Student: How does a nanobody grip a site where greasy helical side chains lie beside a strand bearing tyrosines, small polar residues and an aspartate?

Tutor: It has to bury hydrocarbon without stranding polar groups away from water. Our target is Rpo5, a DNA-directed RNA polymerase subunit from a Candidatus Aenigmatarchaeota archaeon. Every structure and binding outcome here is a computer prediction, not a measurement.

Student: The target sequence is: MPKAKEKDEEKKQVDIFGSGLVPKHEIMSGDEKASLLEILNISHRQLPRIKEDDPVVKVLGAKKGDVLRITRRSPIGTDSYYYRVVV

The starting nanobody is: QVQLVESGGGLVQSGDSLRLSCTASGRKIDYMDMGWYRQAPGKRRELVADITAPGSINYADSVKGRFTISRDNTKDTVYLQMNSLKPEDTAVYYCNANDHVLRENYWGKGTQVTVSS

Folding the sequences together gives this model.
């Protein structure tokens, strides 16, 4: 029974992410993260946060300190980038 | 604190061109979505053009083919090239910056564009 419950939770997480209701999330490379922070002259603590136990973070295998780049498509078809640090 | 300063407005004749510039200070624009809006007397402020940090561009239908938005991140500047100007383009033009990293939105004070017949 425990494995069935865990499988249902993982399927629920994957369904949300795979349904297109959750924007694309990518773990930024170390070089990409460094460039973001350097160009903006900020520390990662100044980034908006996402919790480590968030379903998206679990699906990506992201860890505390990772920065996620989120691509959101507007209704008119333009893409924008958003950023979150895993905490 | 980010400040946006527009320049390049003026009085021109129908058919002329103008180039607006918007320069940001206080922060690099590399990760910001930038845009131009305009407001004519008695009308709502409307989107003219925007250019996102990844480079997606959108234009209002009324300016497509006549206006071009571009950005130069090394100068922290966004441009609006306005060709084939018409009297209905007369408005105050505002620069907008949306910072999704720090969740902030900024407006310039605007620059007047007047197109005479």

Numbering runs sequentially along each chain, with no antibody scheme. Edited residues are the binder's, their contacts are the target's, and the baseline is the best design so far.

Take Tyr31Phe with Asn58Leu. In CDR1, Tyr31 rests on target Leu36, Ile39, Leu40 and Tyr83; in CDR2, Asn58 meets Ile76.

Tutor: This mutant is more likely to bind, by the model, and becomes the baseline. Phe31 contacts Ser35, Leu36 and Ile39, while Leu58 keeps Ile76. The binder's Arg103 leaves target Pro48 and the like charge of Arg84. Shedding polar groups beside hydrocarbon plausibly helps, though neither edit is isolated.

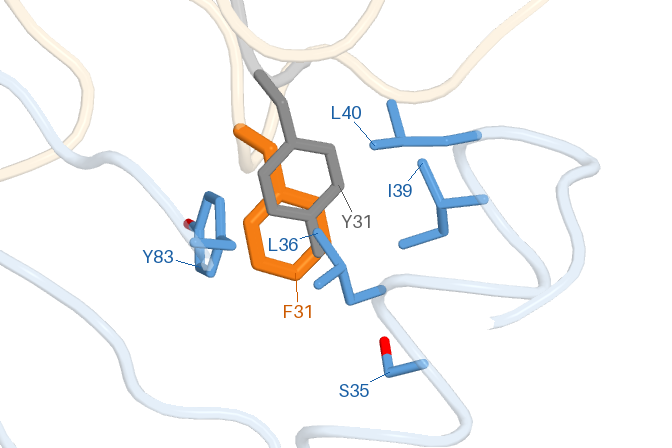
Tyr31Phe near Ser35, Leu36, Ile39, Leu40 and Tyr83, with the old side chain gray, the new orange and target residues blue. Only one of the repeated predictions is pictured each time, with dashes for its possible hydrogen bonds; a bond that most other predictions lack is treated as absent in the text.

Student: What about Asp30Glu, Phe31Tyr and Thr52Leu? Asp30 touches target Ile39, Phe31 the helix around it, and Thr52 hydrogen-bonds to Asp79's backbone.

Tutor: Expected affinity drops sharply. The nanobody docks differently, with Leu52 on His44 and Arg45, and no lasting contact for Glu30 or Tyr31. Leucine lacks threonine's hydroxyl, which may release the strand.

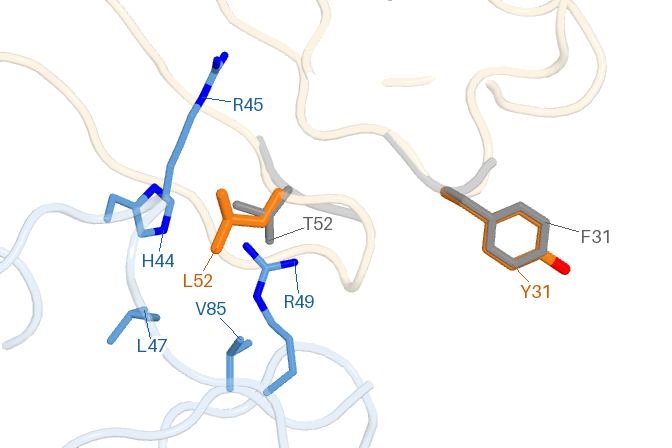
Thr52Leu and Phe31Tyr, binders superposed, with target His44, Arg45 and Leu47.

Student: And Phe31Val with Asp99Trp? Phe31 lies on target Ser35, Leu36 and Ile39; Asp99, in CDR3, grazes Leu40.

Tutor: Binding is far less likely, by the model, and no reliable pose emerges. Valine may cover too little of the helix, or tryptophan may crowd it.

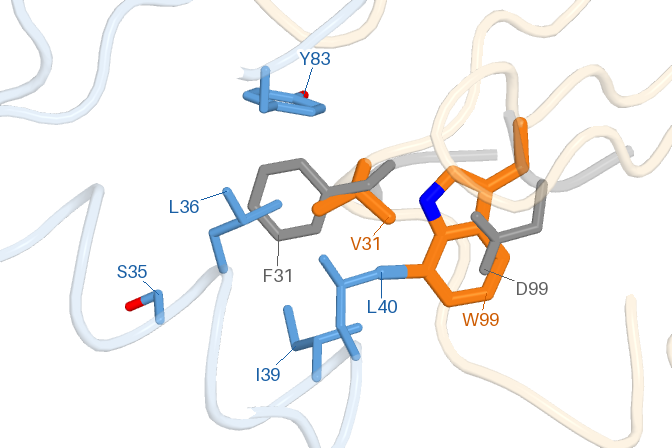
Phe31Val and Asp99Trp near target Leu36, Ile39 and Leu40.

Student: Consider Ala53Ser, Val101Met and Arg103Glu. Ala53 brushes target Tyr81, Val101 sits on Leu40 and Tyr83, and Arg103 has no stable partner.

Tutor: These are expected to reduce affinity greatly. Ser53 still brushes Tyr81, Met101 adds Leu36 and Leu47, Glu103 skims Pro48, and the binder's Phe31 loses Ser35. The contacts don't explain so large a loss.

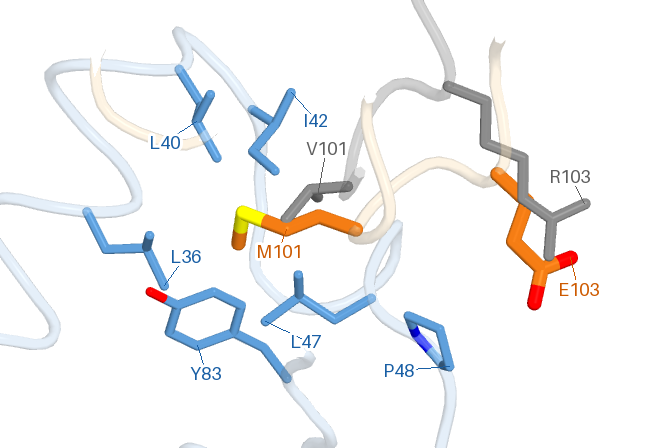
Val101Met and Arg103Glu near target Leu40, Leu47, Pro48 and Tyr83.

Student: How do Phe31Gln, Asp33Tyr and Ser56Thr fare? Phe31 covers the target helix, Asp33 hydrogen-bonds to Ser80, and Ser56 meets Thr78 and bonds to Asp79's backbone.

Tutor: The mutant is much less likely to bind, by the model, and cannot be placed with confidence. Glutamine brings an amide to a greasy surface, while the other edits may crowd close-fitting hydrogen bonds.

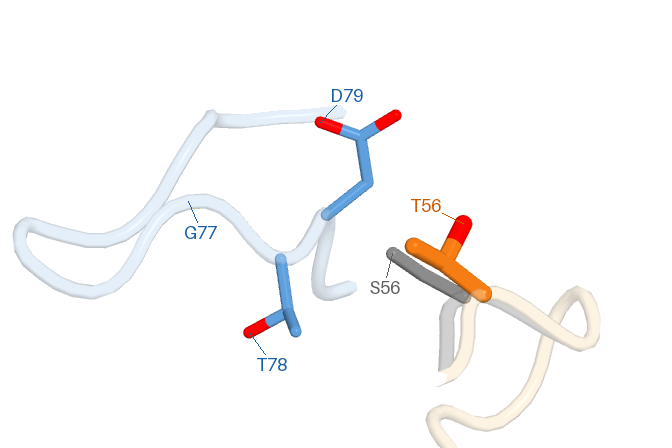
Ser56Thr, overlaid on the baseline pose, beside target Gly77, Thr78 and Asp79.

Student: Suppose we make Asp99Asn, His100Asn and Val101Ile. Asp99 grazes target Leu40, His100 leans on Tyr82, and Val101 on Leu40 and Tyr83.

Tutor: A large loss of affinity is expected. Yet all three keep their partners; elsewhere, the binder's Leu102 gains Ile42 and Phe31 loses Ser35. Asparagine may pair less well with tyrosine than histidine's ring does, but the contacts leave this unresolved.

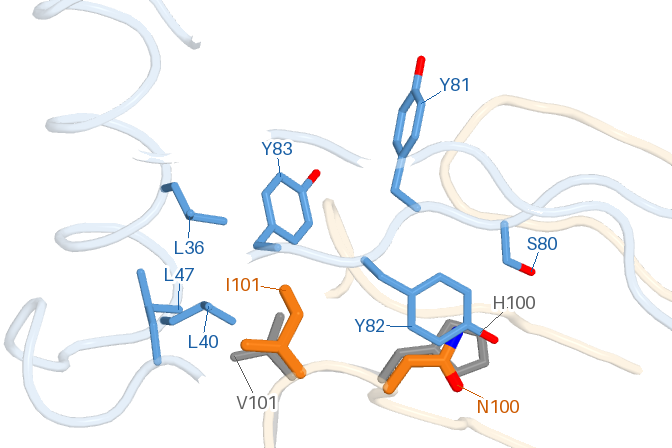
Val101Ile and His100Asn near target Leu40, Tyr82 and Tyr83.

Student: Now Pro54Asn, Leu58Asn and His100Pro? Pro54 nestles against target Asp79, Ser80 and Tyr81, Leu58 against Ile76, and His100 against Tyr82.

Tutor: By the model, binding becomes much less likely, with no dependable pose. Proline restricts the backbone, so removing one and adding another could reshape both CDR2 and CDR3.

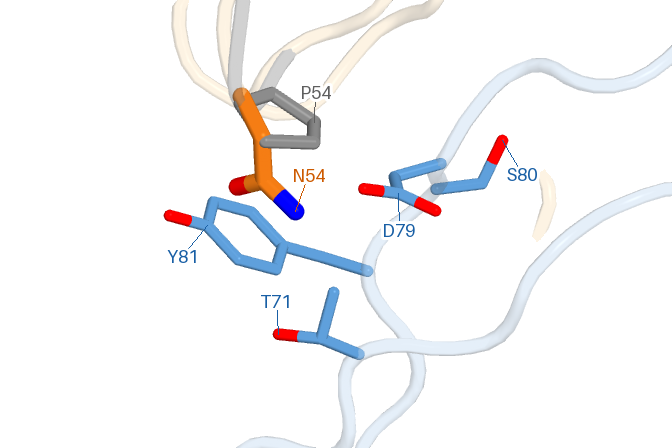
Pro54Asn, overlaid on the baseline pose, beside target Asp79, Ser80 and Tyr81.

Student: What of Arg27Glu, Asp30Glu and Val101Asn? Arg27 skims target Ile39 and Leu40, Asp30 touches Ile39, and Val101 covers Leu40 and Tyr83.

Tutor: Expected affinity falls steeply, and the docking is uncertain. Asparagine probably suits that nonpolar patch poorly, and reversing a CDR1 charge may add to the cost.

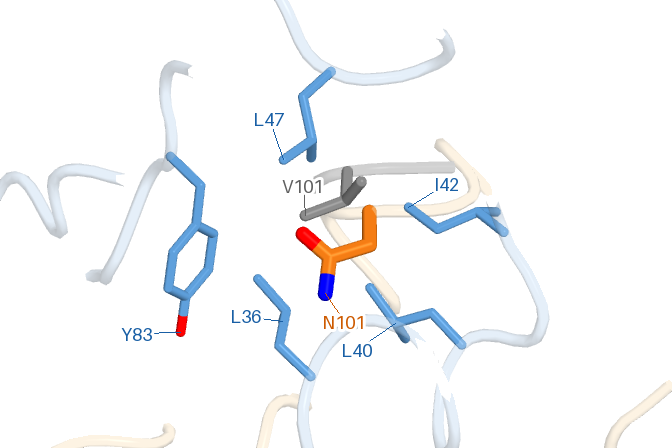
Val101Asn, overlaid on the baseline pose, near target Leu40, Leu47 and Tyr83.

Student: Take Ala53Ser with Ile57Thr. The old residues only brush target Tyr81 and Thr78, respectively.

Tutor: The pair is expected to reduce affinity. Both contacts stay marginal, and the binder's Phe31 gains Leu40, so the interface offers no clear explanation.

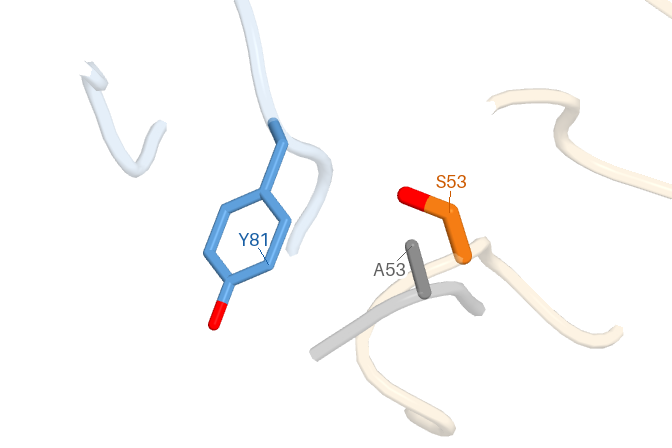
Ala53Ser beside target Tyr81.

Student: And Arg27Gly, Ser56Asn and Leu58Glu? Arg27 skims the target helix, Ser56 bonds to Asp79's backbone, and Leu58 rests on Ile76.

Tutor: This mutant is far less likely to bind, by the model, and has no settled position. Glutamate would put charge against isoleucine, and asparagine may be too long to preserve serine's bond.

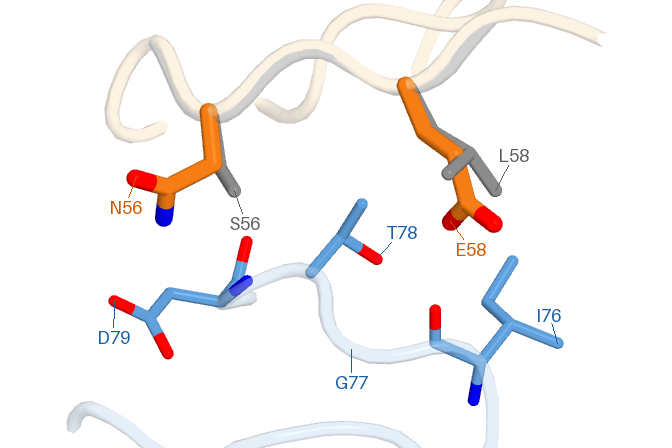
Ser56Asn and Leu58Glu, overlaid on the baseline pose, near target Ile76, Thr78 and Asp79.

Student: How about Leu58Tyr with Val101Asn? Leu58 contacts target Ile76; Val101 contacts Leu40 and Tyr83.

Tutor: Affinity is expected to fall. Tyr58 keeps Ile76, and Asn101 stays on Tyr83, hydrogen-bonding to its backbone, but lets go of Leu40. The binder's Phe31 loses Ser35. The new bond may not repay the lost nonpolar burial, though the tyrosine could also be responsible.

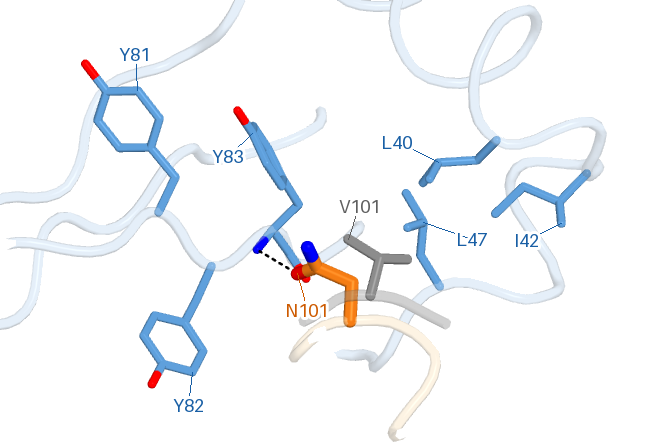
Val101Asn near target Leu40, Tyr82 and Tyr83.

Student: What happens with Pro54Thr and Ile57Tyr? Pro54 fits against target Asp79, Ser80 and Tyr81, while Ile57 grazes Thr78.

Tutor: Binding is much less likely, by the model, and no trustworthy complex forms. Threonine lacks the ring that may hold CDR2 in shape, and tyrosine adds bulk nearby.

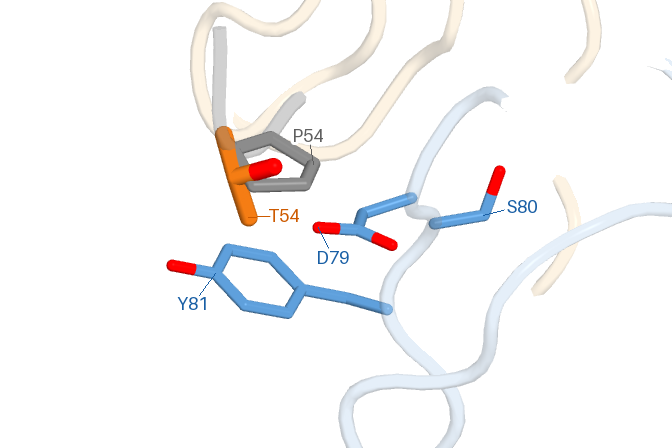
Pro54Thr, overlaid on the baseline pose, beside target Asp79, Ser80 and Tyr81.

Student: Consider Lys28Met and Pro54Phe. Lys28 lies along target Ile39, and Pro54 against the strand from Asp79 to Tyr81.

Tutor: Together they are expected to cut affinity severely, leaving the pose undetermined. Both add nonpolar character, but phenylalanine probably cannot reproduce proline's compact, rigid fit.

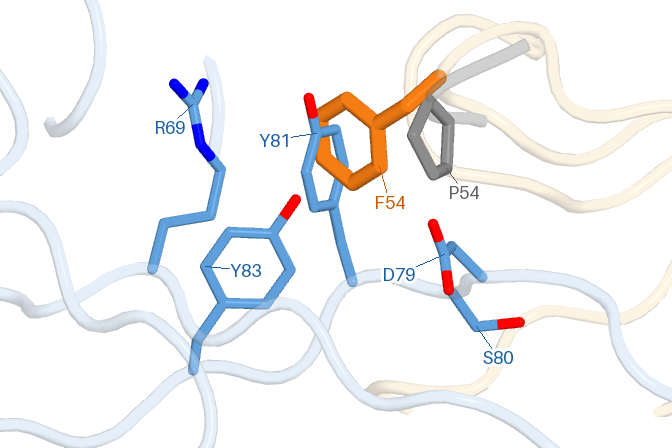
Pro54Phe, overlaid on the baseline pose, near target Asp79, Ser80 and Tyr81.

Student: And Asp30Tyr, Leu58Lys and Val101Ile? The old residues meet target Ile39, Ile76, and Leu40 with Tyr83, respectively.

Tutor: By the model, this mutant is far less likely to bind. It adopts another pose: Tyr30 meets target Asp31, Glu32 and Ser35, Ile101 spans Leu36, Ile39, Leu40 and Tyr83, and Lys58 has no steady partner. Lysine's charge may favor water over Ile76.

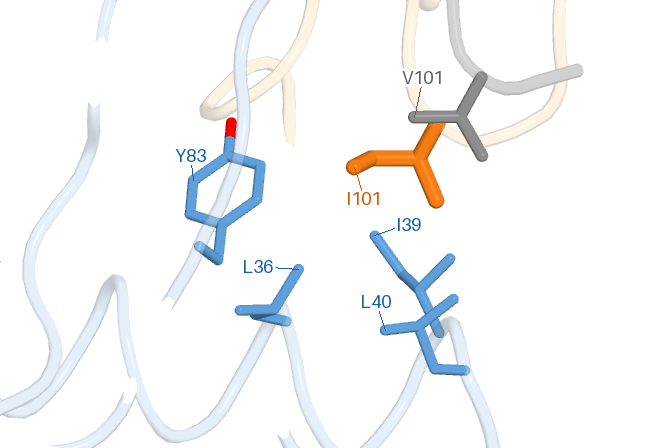
Val101Ile, binders superposed, with target Leu36, Ile39, Leu40 and Tyr83.

Student: What about Ala53Ser, Asp99Leu and Val101Met? Ala53 brushes target Tyr81, Asp99 grazes Leu40, and Val101 sits on Leu40 and Tyr83.

Tutor: These are expected to enhance affinity, and all three enter the baseline. Ser53 still only brushes Tyr81, Leu99 settles onto Leu40, and Met101 reaches Leu36, Leu40, Leu47 and Tyr83. Elsewhere on the binder, Arg27 hydrogen-bonds to Leu40's backbone, Phe31 trades Ser35 for Leu40, and Leu102 gains Ile42.

Replacing a carboxylate with hydrocarbon plausibly completes a nonpolar cluster around Leu40. Ser53 and Met101 fared badly alongside Glu103, which points toward Leu99, but that mutant also lacked Arg103, so the credit stays uncertain.

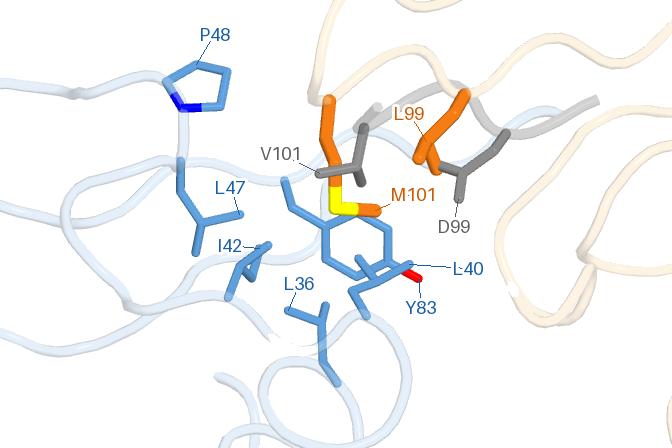
Val101Met and Asp99Leu near target Leu36, Leu40, Leu47 and Tyr83.

Student: Take Phe31Val, Asp33Glu and Ile57Pro. Phe31 now covers target Leu36, Ile39, Leu40 and Tyr83, Asp33 bonds to Ser80, and Ile57 grazes Thr78.

Tutor: Expected affinity drops far below the baseline's, with no credible pose. Valine offers less surface, glutamate may overshoot Ser80, and proline could distort CDR2.

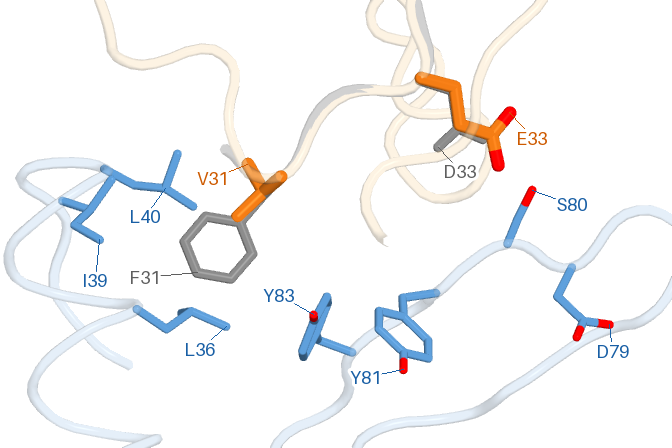
Phe31Val and Asp33Glu, overlaid on the baseline pose, near target Leu36, Ile39, Leu40 and Ser80.

Student: How do Phe31Tyr, Asp33Thr and Pro54Gly fare? Phe31 lies on the target's helical patch, Asp33 bonds to Ser80, and Pro54 rests on Asp79 through Tyr81.

Tutor: Binding is far less likely, by the model, and the placement is unreliable. The starting design docks with Tyr31, so I suspect more the lost carboxylate or the flexibility glycine brings.

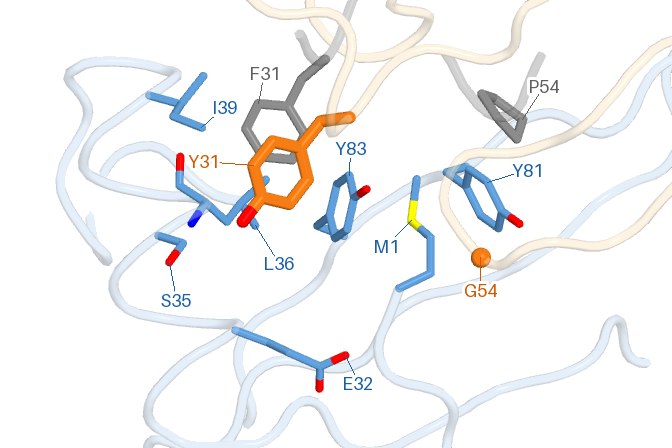
Phe31Tyr and Pro54Gly with target Leu36, Ile39, Tyr81 and Tyr83.

Student: And Arg27Tyr, Pro54Tyr and Met101Ile? Arg27 bonds to target Leu40's backbone, Pro54 fits the strand, and Met101 spans Leu36, Leu40, Leu47 and Tyr83.

Tutor: They are expected to reduce affinity drastically, and no convincing pose results. Arginine's bond and proline's rigidity are probably both lost, and branched isoleucine may not reach as methionine does.

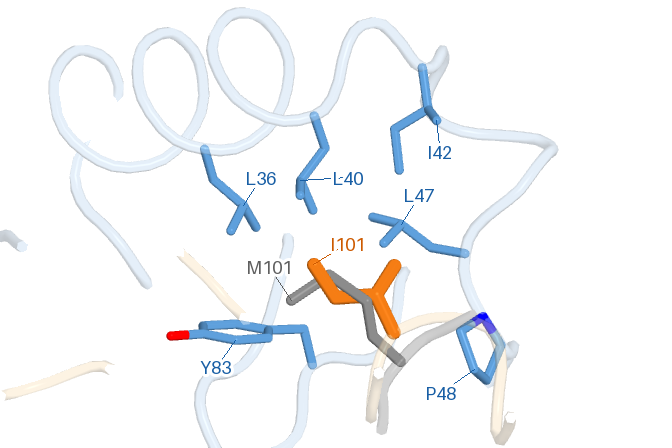
Met101Ile near target Leu36, Leu40, Leu47 and Tyr83.

Student: Which design is best overall?

Tutor: The one carrying Tyr31Phe, Ala53Ser, Asn58Leu, Asp99Leu and Val101Met. By the model, it is far more likely to bind than the start, though its interface is only moderately certain.

Its sequence is: QVQLVESGGGLVQSGDSLRLSCTASGRKIDFMDMGWYRQAPGKRRELVADITSPGSILYADSVKGRFTISRDNTKDTVYLQMNSLKPEDTAVYYCNANLHMLRENYWGKGTQVTVSS

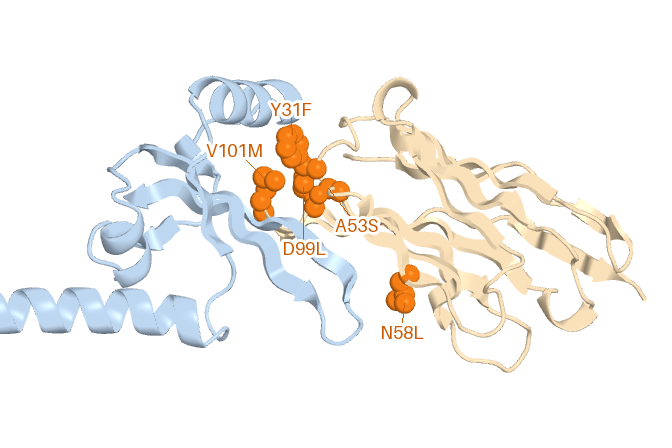
The final complex, with the target pale blue, the binder pale orange and side chains that differ from the start as orange spheres.

Student: So what does this target want from a binder?

Tutor: The predictions favor nonpolar cover over target Leu36, Ile39, Leu40, Leu47 and Tyr83, supplied by the binder's aromatic Phe31, aliphatic Leu99 and flexible Met101. Around that core, the binder's Arg27 bonds to Leu40's backbone, Lys28 and Asp30 flank Ile39, and Leu102 meets Ile42 and Gln46.

Along the target strand, they favor compact polar partners: the binder's Asp33 for Ser80, and Thr52 and Ser56 for Asp79's backbone. Rigid Pro54 fits beside them, His100 sets its ring on Tyr82, and Leu58 covers Ile76 in the adjoining loop.

Since edits always come in groups, the warnings apply to combinations. The predictions disfavor those that replace the binder's Pro54, disturb its hydrogen bonds to the strand, put charge at binder position 58, or make position 31 small or polar or position 101 polar.